# A two-helix minibinder against YeiL

A glutamate stands out from one helix of the regulatory protein YeiL, from Tissierellia, placing a negative charge beside a stretch of leucines. Both helices of a 63-residue minibinder meet it in the starting model. All structures and outcomes here are computed, and none is measured.

The target, possibly a single domain of the protein, is: MKQIFDKEEIRRCLAESDFESCFSFSIKEDVRLYFADKGDNILKEGEKSDGFLYYMVSGRAKLFCSLSNGKTSLLDFLHKDSFIGELELLSVRKTTMGVKALSPCFLLAMPIEKYRSRLLSDACFLQILCMTLAKKEEKRIHAISSTQGFPLANRLAHFVLFAAIDGSYTELNTDASAYLGVSYRHLTQVLGEFTQYGYLKRVQGGYIITNEQALKLLADELNVE

The starting binder is: SAEEIRKKLIELMVILNKLYAIFNDVLIDQQESGKSISDIAKTAIADSKYVIAELRKLAKELQ

The predicted pose of the binder on its target:
């Protein structure tokens, strides 16, 4: 992930996002802009907090952590208007969970230490933080419950649609099987079914989406409100 | 008061952090066994629902 110093780009990203409206005070003096390319670590798991609160302007990312069995668990999908680093803001964690870009990402950032007192007394920010955390947790218990009631096909369709860039899905099968909590064999079987049904086409390095609407219908059965 | 809200929010986030670890263990069990939700997972879901309700209550108090 690299910092972008161009003030015009920073102003454009501020204008394209709701980040400024999250606070009752101005952050323009200290706001930073970062770019993460697909596959870049936005946060490396287990590292000390870098002291910034991030806000996603564009792109897609995944939040994950290592499990005791050496596999990786997917905790959340991150998109436009997602916060990153909120647990570190309140000193709940000293080390970060992993955040990896699934597409090119632009992120706004503000320093926590300079603004901590103002953030923790800002009713506007605290309200948004409470609602964000509640929504994230609601999505998470729905995802856990859905592994009991929904086939892999529905969950894989959702993941493919989220992780694909310009219709190209290139996630490693070992990573996807870990993230979805299924065996490698079961994952490859369902990917094969999607190919047979004409939803995906296998290409070198991954798959191309050939019937996005069919995948959307499967993913919509997971709908969370 | 803002201090009381901050203390409650920290308390809830500590609970959330512990719940992340519990749910990770549930996912490992499901991936390996294919069995239904355990009593531990049901308790963790109930604790998550409590945290969600308290966060929404705080959000209403702030607005």
């Amino acid at each position: 992930m690299k910092q972008i110093f161009d003030k015009e780009e920073i102003r454009r990203c501020l204008a394209e996002s709701d980040f400024e409206s999250c606070f009752s005070f101005s952050i323009k003096e200290d706001v930073r802009l970062y770019f993460a390319d697909k596959g870049d670590n936005i946060l490396k798991e287990g590292e000390k907090s870098d002291g910034f609160l991030y806000y996603m302007v564009s792109g897609r990312a995944k939040l994950f952590c290592s499990l005791s069995n050496g596999k990786t668990s997917l905790l959340d999908f991150l998109h436009k208007d997602s916060f990153i680093g909120e647990l570190e803001l309140l000193s709940v964690r000293k080390t970060t969970m992993g955040v990896k870009a699934l597409s090119p990402c632009f992120l706004l950032a503000m320093p926590i230490e300079k603004y901590r007192s103002r953030l923790l007394s800002d009713a506007c920010f605290l309200q948004i933080l409470c609602m964000t955390l509640a929504k994230k947790e609601e999505k998470r218990i729905h995802a856990i419950s859905s592994t009991q009631g929904f086939p892999l096909a529905n969950r894989l369709a959702h993941f493919v649609l989220f992780a694909a860039i310009d219709g190209s899905y290139t996630e490693l099968n070992t990573d996807a099987s870990a993230y979805l909590g299924v065996s490698y064999r079961h994952l490859t079987q369902v990917l094969g079914e999607f190919t047979q049904y004409g939803y995906l086409k296998r290409v070198q390095g991954g798959y191309i989406i050939t019937n996005e609407q069919a995948l959307k219908l499967l993913a919509d059965e997971l709908n969370v409100e | 008061s803002a201090e009381e809200i901050r203390k409650k929010l920290i308390e809830l986030m500590v609970i959330l952090n512990k719940l992340y670890a519990i749910f990770n263990d549930v996912l490992i069990d499901q991936q390996e066994s294919g069995k239904s939700i355990s009593d531990i997972a049901k308790t963790a879901i109930a604790d998550s629902k409590y945290v969600i309700a308290e966060l929404r209550k705080l959000a209403k108090e702030l607005q």

That glutamate is the target's Glu137. Each step makes one or more substitutions in the best design so far and is compared with it.

## The first helix, from its middle onward

Does the p.Phe23Tyr variant show enhanced predicted affinity over the starting design? No, it is comparable. The binder's Phe23 lies against the target's Arg140 and Ile144. Tyrosine keeps both and adds a hydrogen bond to Glu137, which may only repay the cost of taking these polar groups out of water. Phenylalanine stays.

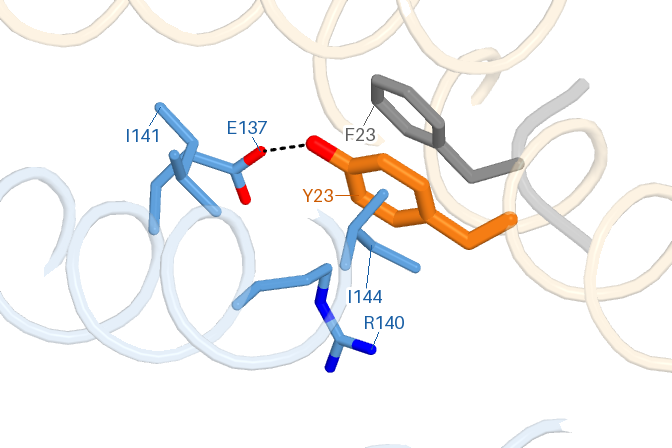
The p.Phe23Tyr substitution near the target's Glu137, Arg140, Ile141 and Ile144, with the old side chain gray, the new one orange and target residues blue. Here and below, any dashes link polar atoms that lie close in one sampled model; the text counts only contacts that most of the models share.

Compared with the best design so far, does p.Gln30Arg improve modelled binding? No, binding is on a par. Gln30, late in the first helix, hydrogen bonds to the target's Thr147, whereas arginine only grazes Thr147 and Gln148. That bond seems to be worth little, and the substitution is not kept.

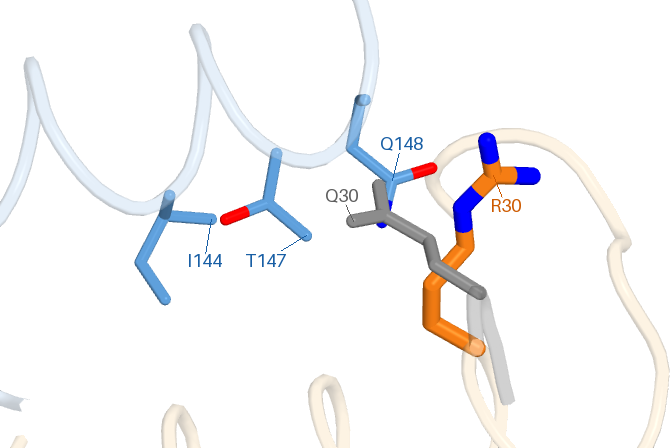
The p.Gln30Arg substitution with the target's Ile144, Thr147 and Gln148.

What does p.Leu19Lys do to binding? It is predicted to impair it. The binder's Leu19 only brushes the target's Glu137, and lysine makes no lasting contact despite its opposite charge. Nearby contacts shift: the binder's Tyr20 gains a hydrogen bond to Glu137 but leaves Met97, and its Phe23 leaves Arg140. Leucine may help hold the helix in position, and it is retained.

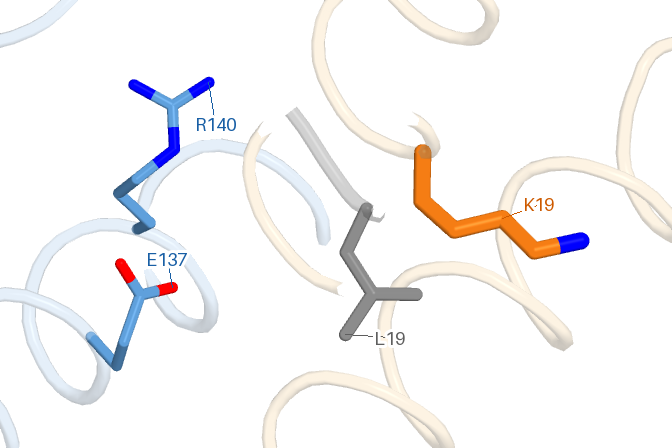
The p.Leu19Lys substitution with the target's Glu137 and Arg140.

## Where the binder's two ends meet the target

Is p.Ala59Asp harmful or helpful? Very harmful, according to the prediction. Ala59, near the end of the second helix, rests on the target's Met131. Aspartate keeps that contact and hydrogen bonds to the target's Gln127, while the binder's distant Gln30 and Gln31 find new partners. Forcing a charge against methionine probably costs more than these contacts return and may tilt the binder. Alanine remains.

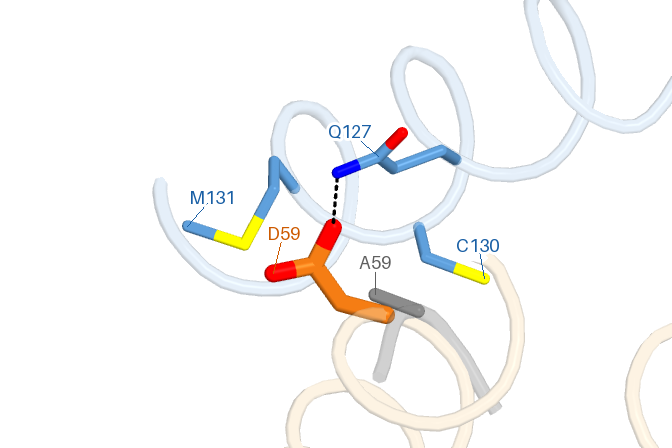
The p.Ala59Asp substitution with the target's Gln127, Cys130 and Met131.

What is the predicted consequence of p.Ile10Val for target engagement? Probably no change. Ile10, early in the first helix, touches the target's Leu90, and the shorter valine has no consistent partner. This contact appears dispensable, but with nothing gained, isoleucine stays.

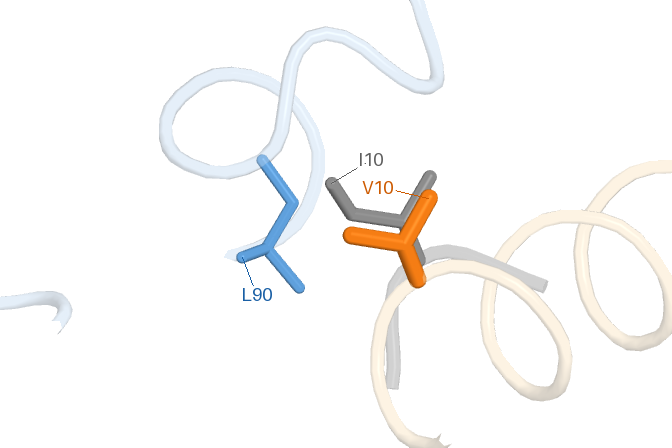
The p.Ile10Val substitution with the target's Leu90.

After p.Arg6Gln, p.Ile45Gly and p.Leu58Lys together, does predicted binding go down? Yes, it drops steeply, and the binder can no longer be placed reliably. Beforehand, Arg6 in the first helix leans on the target's Leu120. In the second, Ile45 skims Ser145 and Leu58 covers Cys130. Glycine may loosen the helix, and lysine brings charge to a nonpolar contact, but the blame cannot be divided. All three are discarded.

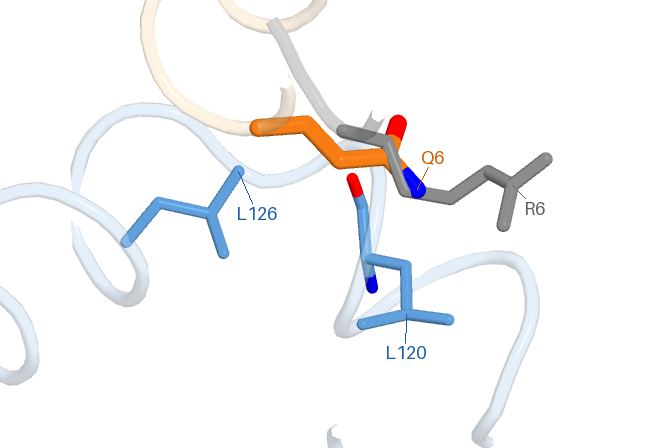
The p.Arg6Gln substitution with the target's Leu120 and Leu126.

## The leucine-rich patch

Does p.Ile10Phe enhance predicted affinity over the best design so far? No, it is comparable. The ring touches the target's Val92 in place of Leu90, trading one nonpolar contact for another. With valine also tolerated, binder position 10 seems indifferent to size among these hydrophobic residues. Ile10 stands.

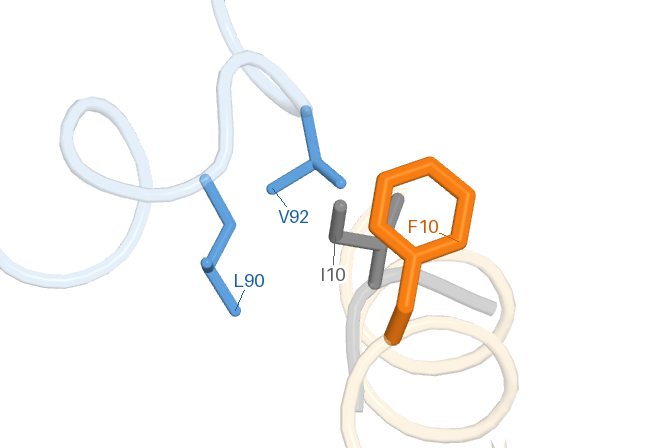
The p.Ile10Phe substitution with the target's Leu90 and Val92.

Does the p.Leu9Tyr version improve on the best design so far? No, modelled binding declines. Leu9 in the first helix reaches both Leu90 and Cys130 of the target, while tyrosine keeps only Leu90. A rigid ring with a polar tip probably fits this greasy space less well, so leucine is kept.

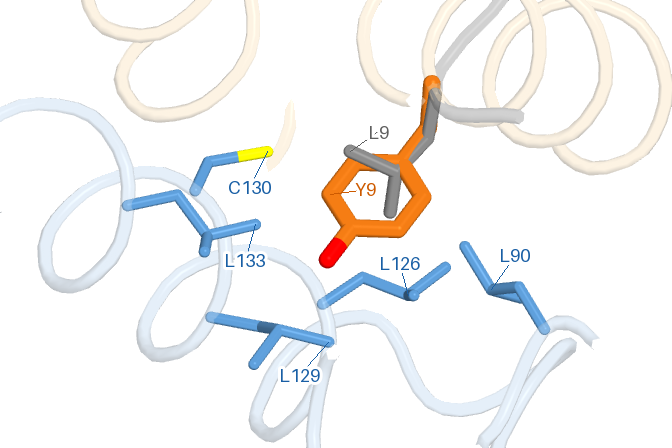
The p.Leu9Tyr substitution with the target's Leu90, Leu126, Leu129, Cys130 and Leu133.

What do p.Met13Ala, p.Leu55Asn and p.Leu62Val jointly do to binding? They impair it in the model. Met13 in the first helix spans the target's Leu87, Leu90, Val92 and Leu133, of which alanine retains just Val92. In the second helix, Leu55 covers Cys130, Leu133 and Ala134, whereas asparagine touches Cys130 and hydrogen bonds to Gln127. Leu62 meets Ala123, Leu126 and Gln127, and valine lets go of them.

The binder's N-terminus gains contacts, but its Ser48 and Ile52 lose their packing against the target's Glu137. Reduced nonpolar coverage is the likely cause, though no single substitution can be held responsible. None is carried forward.

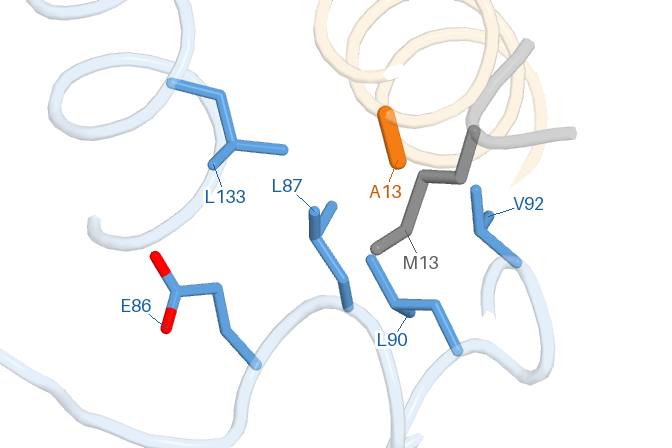
The p.Met13Ala substitution with the target's Glu86, Leu87, Leu90, Val92 and Leu133.

## Along the length of the first helix

Is p.Tyr20Arg harmful or helpful? Neither, the prediction suggests. Tyr20, midway along the helix, lies on the target's Met97. Arginine gives this up and brings its positive charge close to the target's Arg140. Both changes look unfavorable, so the contacts do not explain the even result. The substitution is set aside.

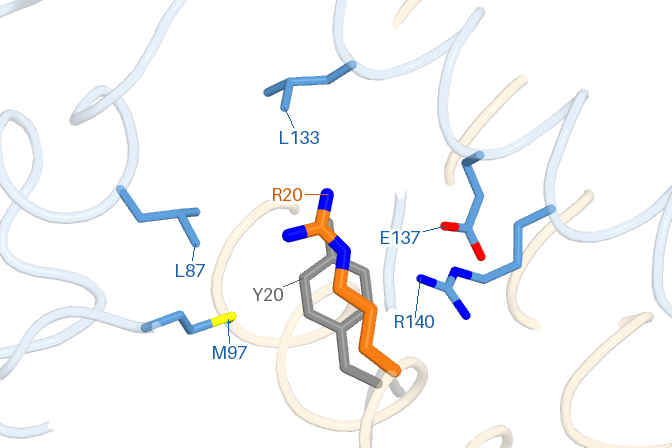
The p.Tyr20Arg substitution with the target's Leu87, Met97, Leu133, Glu137 and Arg140.

What should p.Ala2Ile do to target engagement? Probably strengthen it, by this calculation. Ala2, at the start of the helix, has no stable contact, while isoleucine reaches the target's Ser121 and Ala123. The larger nonpolar side chain appears to extend the interface onto unused surface. This variant becomes the best design so far.

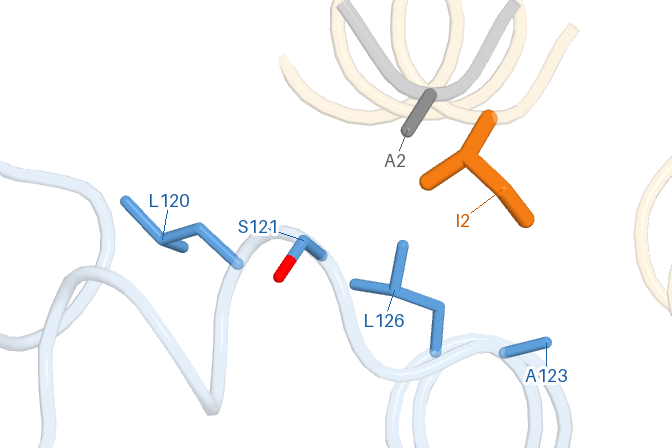
The p.Ala2Ile substitution with the target's Leu120, Ser121, Ala123 and Leu126.

With Ile2 in place, does p.Phe23Tyr send predicted binding down? No, it stays level. Here the binder's Phe23 touches the target's Arg140, Ile141 and Ile144. Tyrosine loses Ile141, which the binder's Ser48 picks up, and this time forms no hydrogen bond to Glu137. The bond between the binder's Gln30 and Thr147 also goes. Either ring seems to serve, and phenylalanine stays.

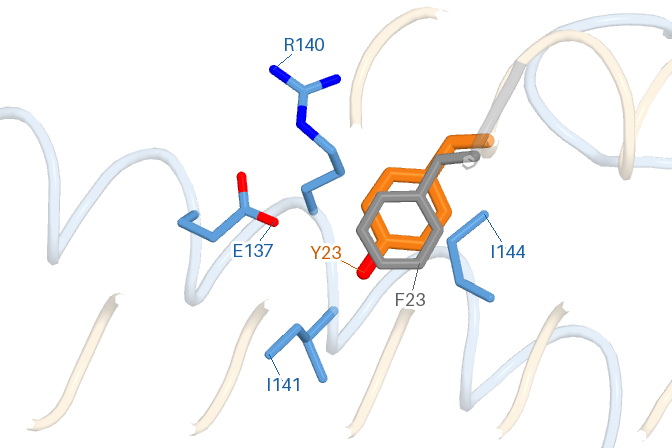
The p.Phe23Tyr substitution with the target's Glu137, Arg140, Ile141 and Ile144.

Does the variant combining p.Tyr20Gln, p.Ile28Ala and p.Glu32Asp show enhanced affinity over the best design so far? Yes, predicted affinity is enhanced. The binder's Tyr20 lies against the target's Met97 and Arg140, whereas glutamine touches Leu75 and Arg140 and hydrogen bonds to the latter. Further along, alanine keeps only a faint version of Ile28's contact with the target's Leu67 and Asn69. Aspartate gives up Glu32's salt bridge to Lys71 and merely grazes Asn69. The binder's Leu9 also leaves Leu90.

A neutral amide is a reasonable partner for arginine and may contribute, but the gain belongs to the three substitutions together. All are carried forward.

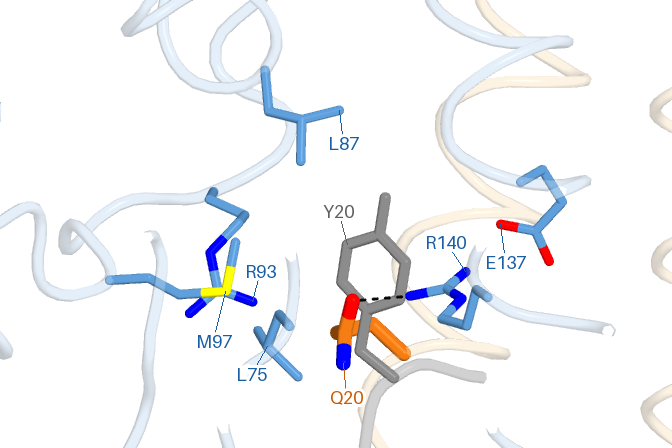
The p.Tyr20Gln substitution with the target's Leu75, Leu87, Arg93, Met97, Glu137 and Arg140.

## Around the turn and into the second helix

Compared with the best design so far, do p.Gln30Arg, p.Ser33Gly and p.Lys49Arg improve binding? No, computed binding is on a par. Binder position 30 exchanges its hydrogen bond to the target's Thr147 for contact with Gly181, and position 33 has no regular partner either way. In the second helix, Arg49 settles against the target's Ile141, which lysine hardly reaches. These look like small trades at the margins, and none is kept.

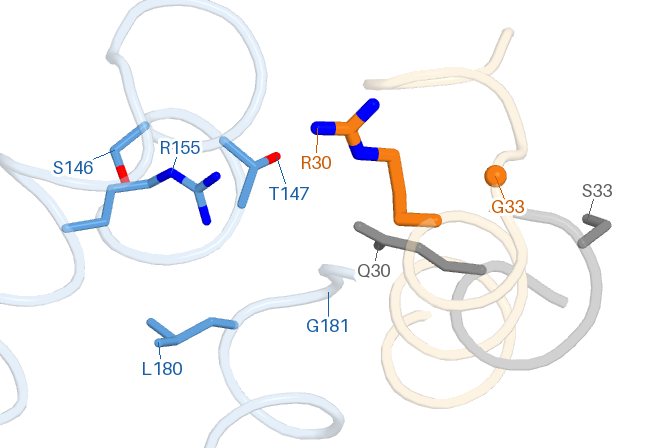
The p.Gln30Arg and p.Ser33Gly substitutions with the target's Ser146, Thr147, Arg155, Leu180 and Gly181.

What does p.Arg56Lys do to binding? It leaves predicted binding essentially unchanged. Arg56 in the second helix forms a salt bridge with the target's Glu138. Lysine preserves it and also touches Met131 and Ala134. Either positive residue seems adequate, and arginine stays.

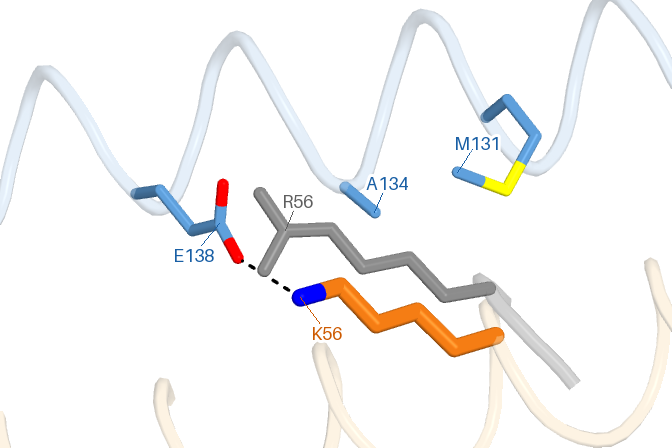
The p.Arg56Lys substitution with the target's Met131, Ala134 and Glu138.

## What this target asks of a binder

The best design overall carries p.Ala2Ile, p.Tyr20Gln, p.Ile28Ala and p.Glu32Asp. It is predicted to bind far better than the start, with a confidently modelled interface.

Its sequence is: SIEEIRKKLIELMVILNKLQAIFNDVLADQQDSGKSISDIAKTAIADSKYVIAELRKLAKELQ

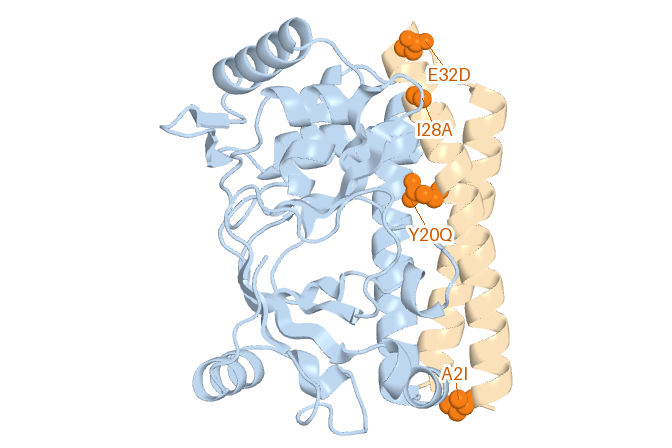
The whole final complex, with the target pale blue, the binder pale orange and side chains that differ from the start as orange spheres.

The predictions favor broad nonpolar coverage of the target from Leu87 to Val92 and from Leu120 to Ala134. The binder supplies it with Leu9, Met13, Leu55, Leu58 and Leu62, although only Leu9 is tested alone, and extends it with isoleucine at position 2. Binder position 10 accepts hydrophobic residues of several sizes, and position 23 takes either phenylalanine or tyrosine against the target's Arg140 and Ile144.

Polar partners complete the modelled interface: the binder's Asn17 pairs with Arg93, its Ser48 with Glu137, and a positive residue at position 56 with Glu138. Gln20 pairs with Arg140 and is favored in the company of Ala28 and Asp32.

The predictions argue against aspartate in place of the binder's small Ala59, lysine at position 19, tyrosine at position 9, and shrinking several nonpolar anchors at once. An added hydrogen bond is, by itself, a poor guide to improvement on this surface.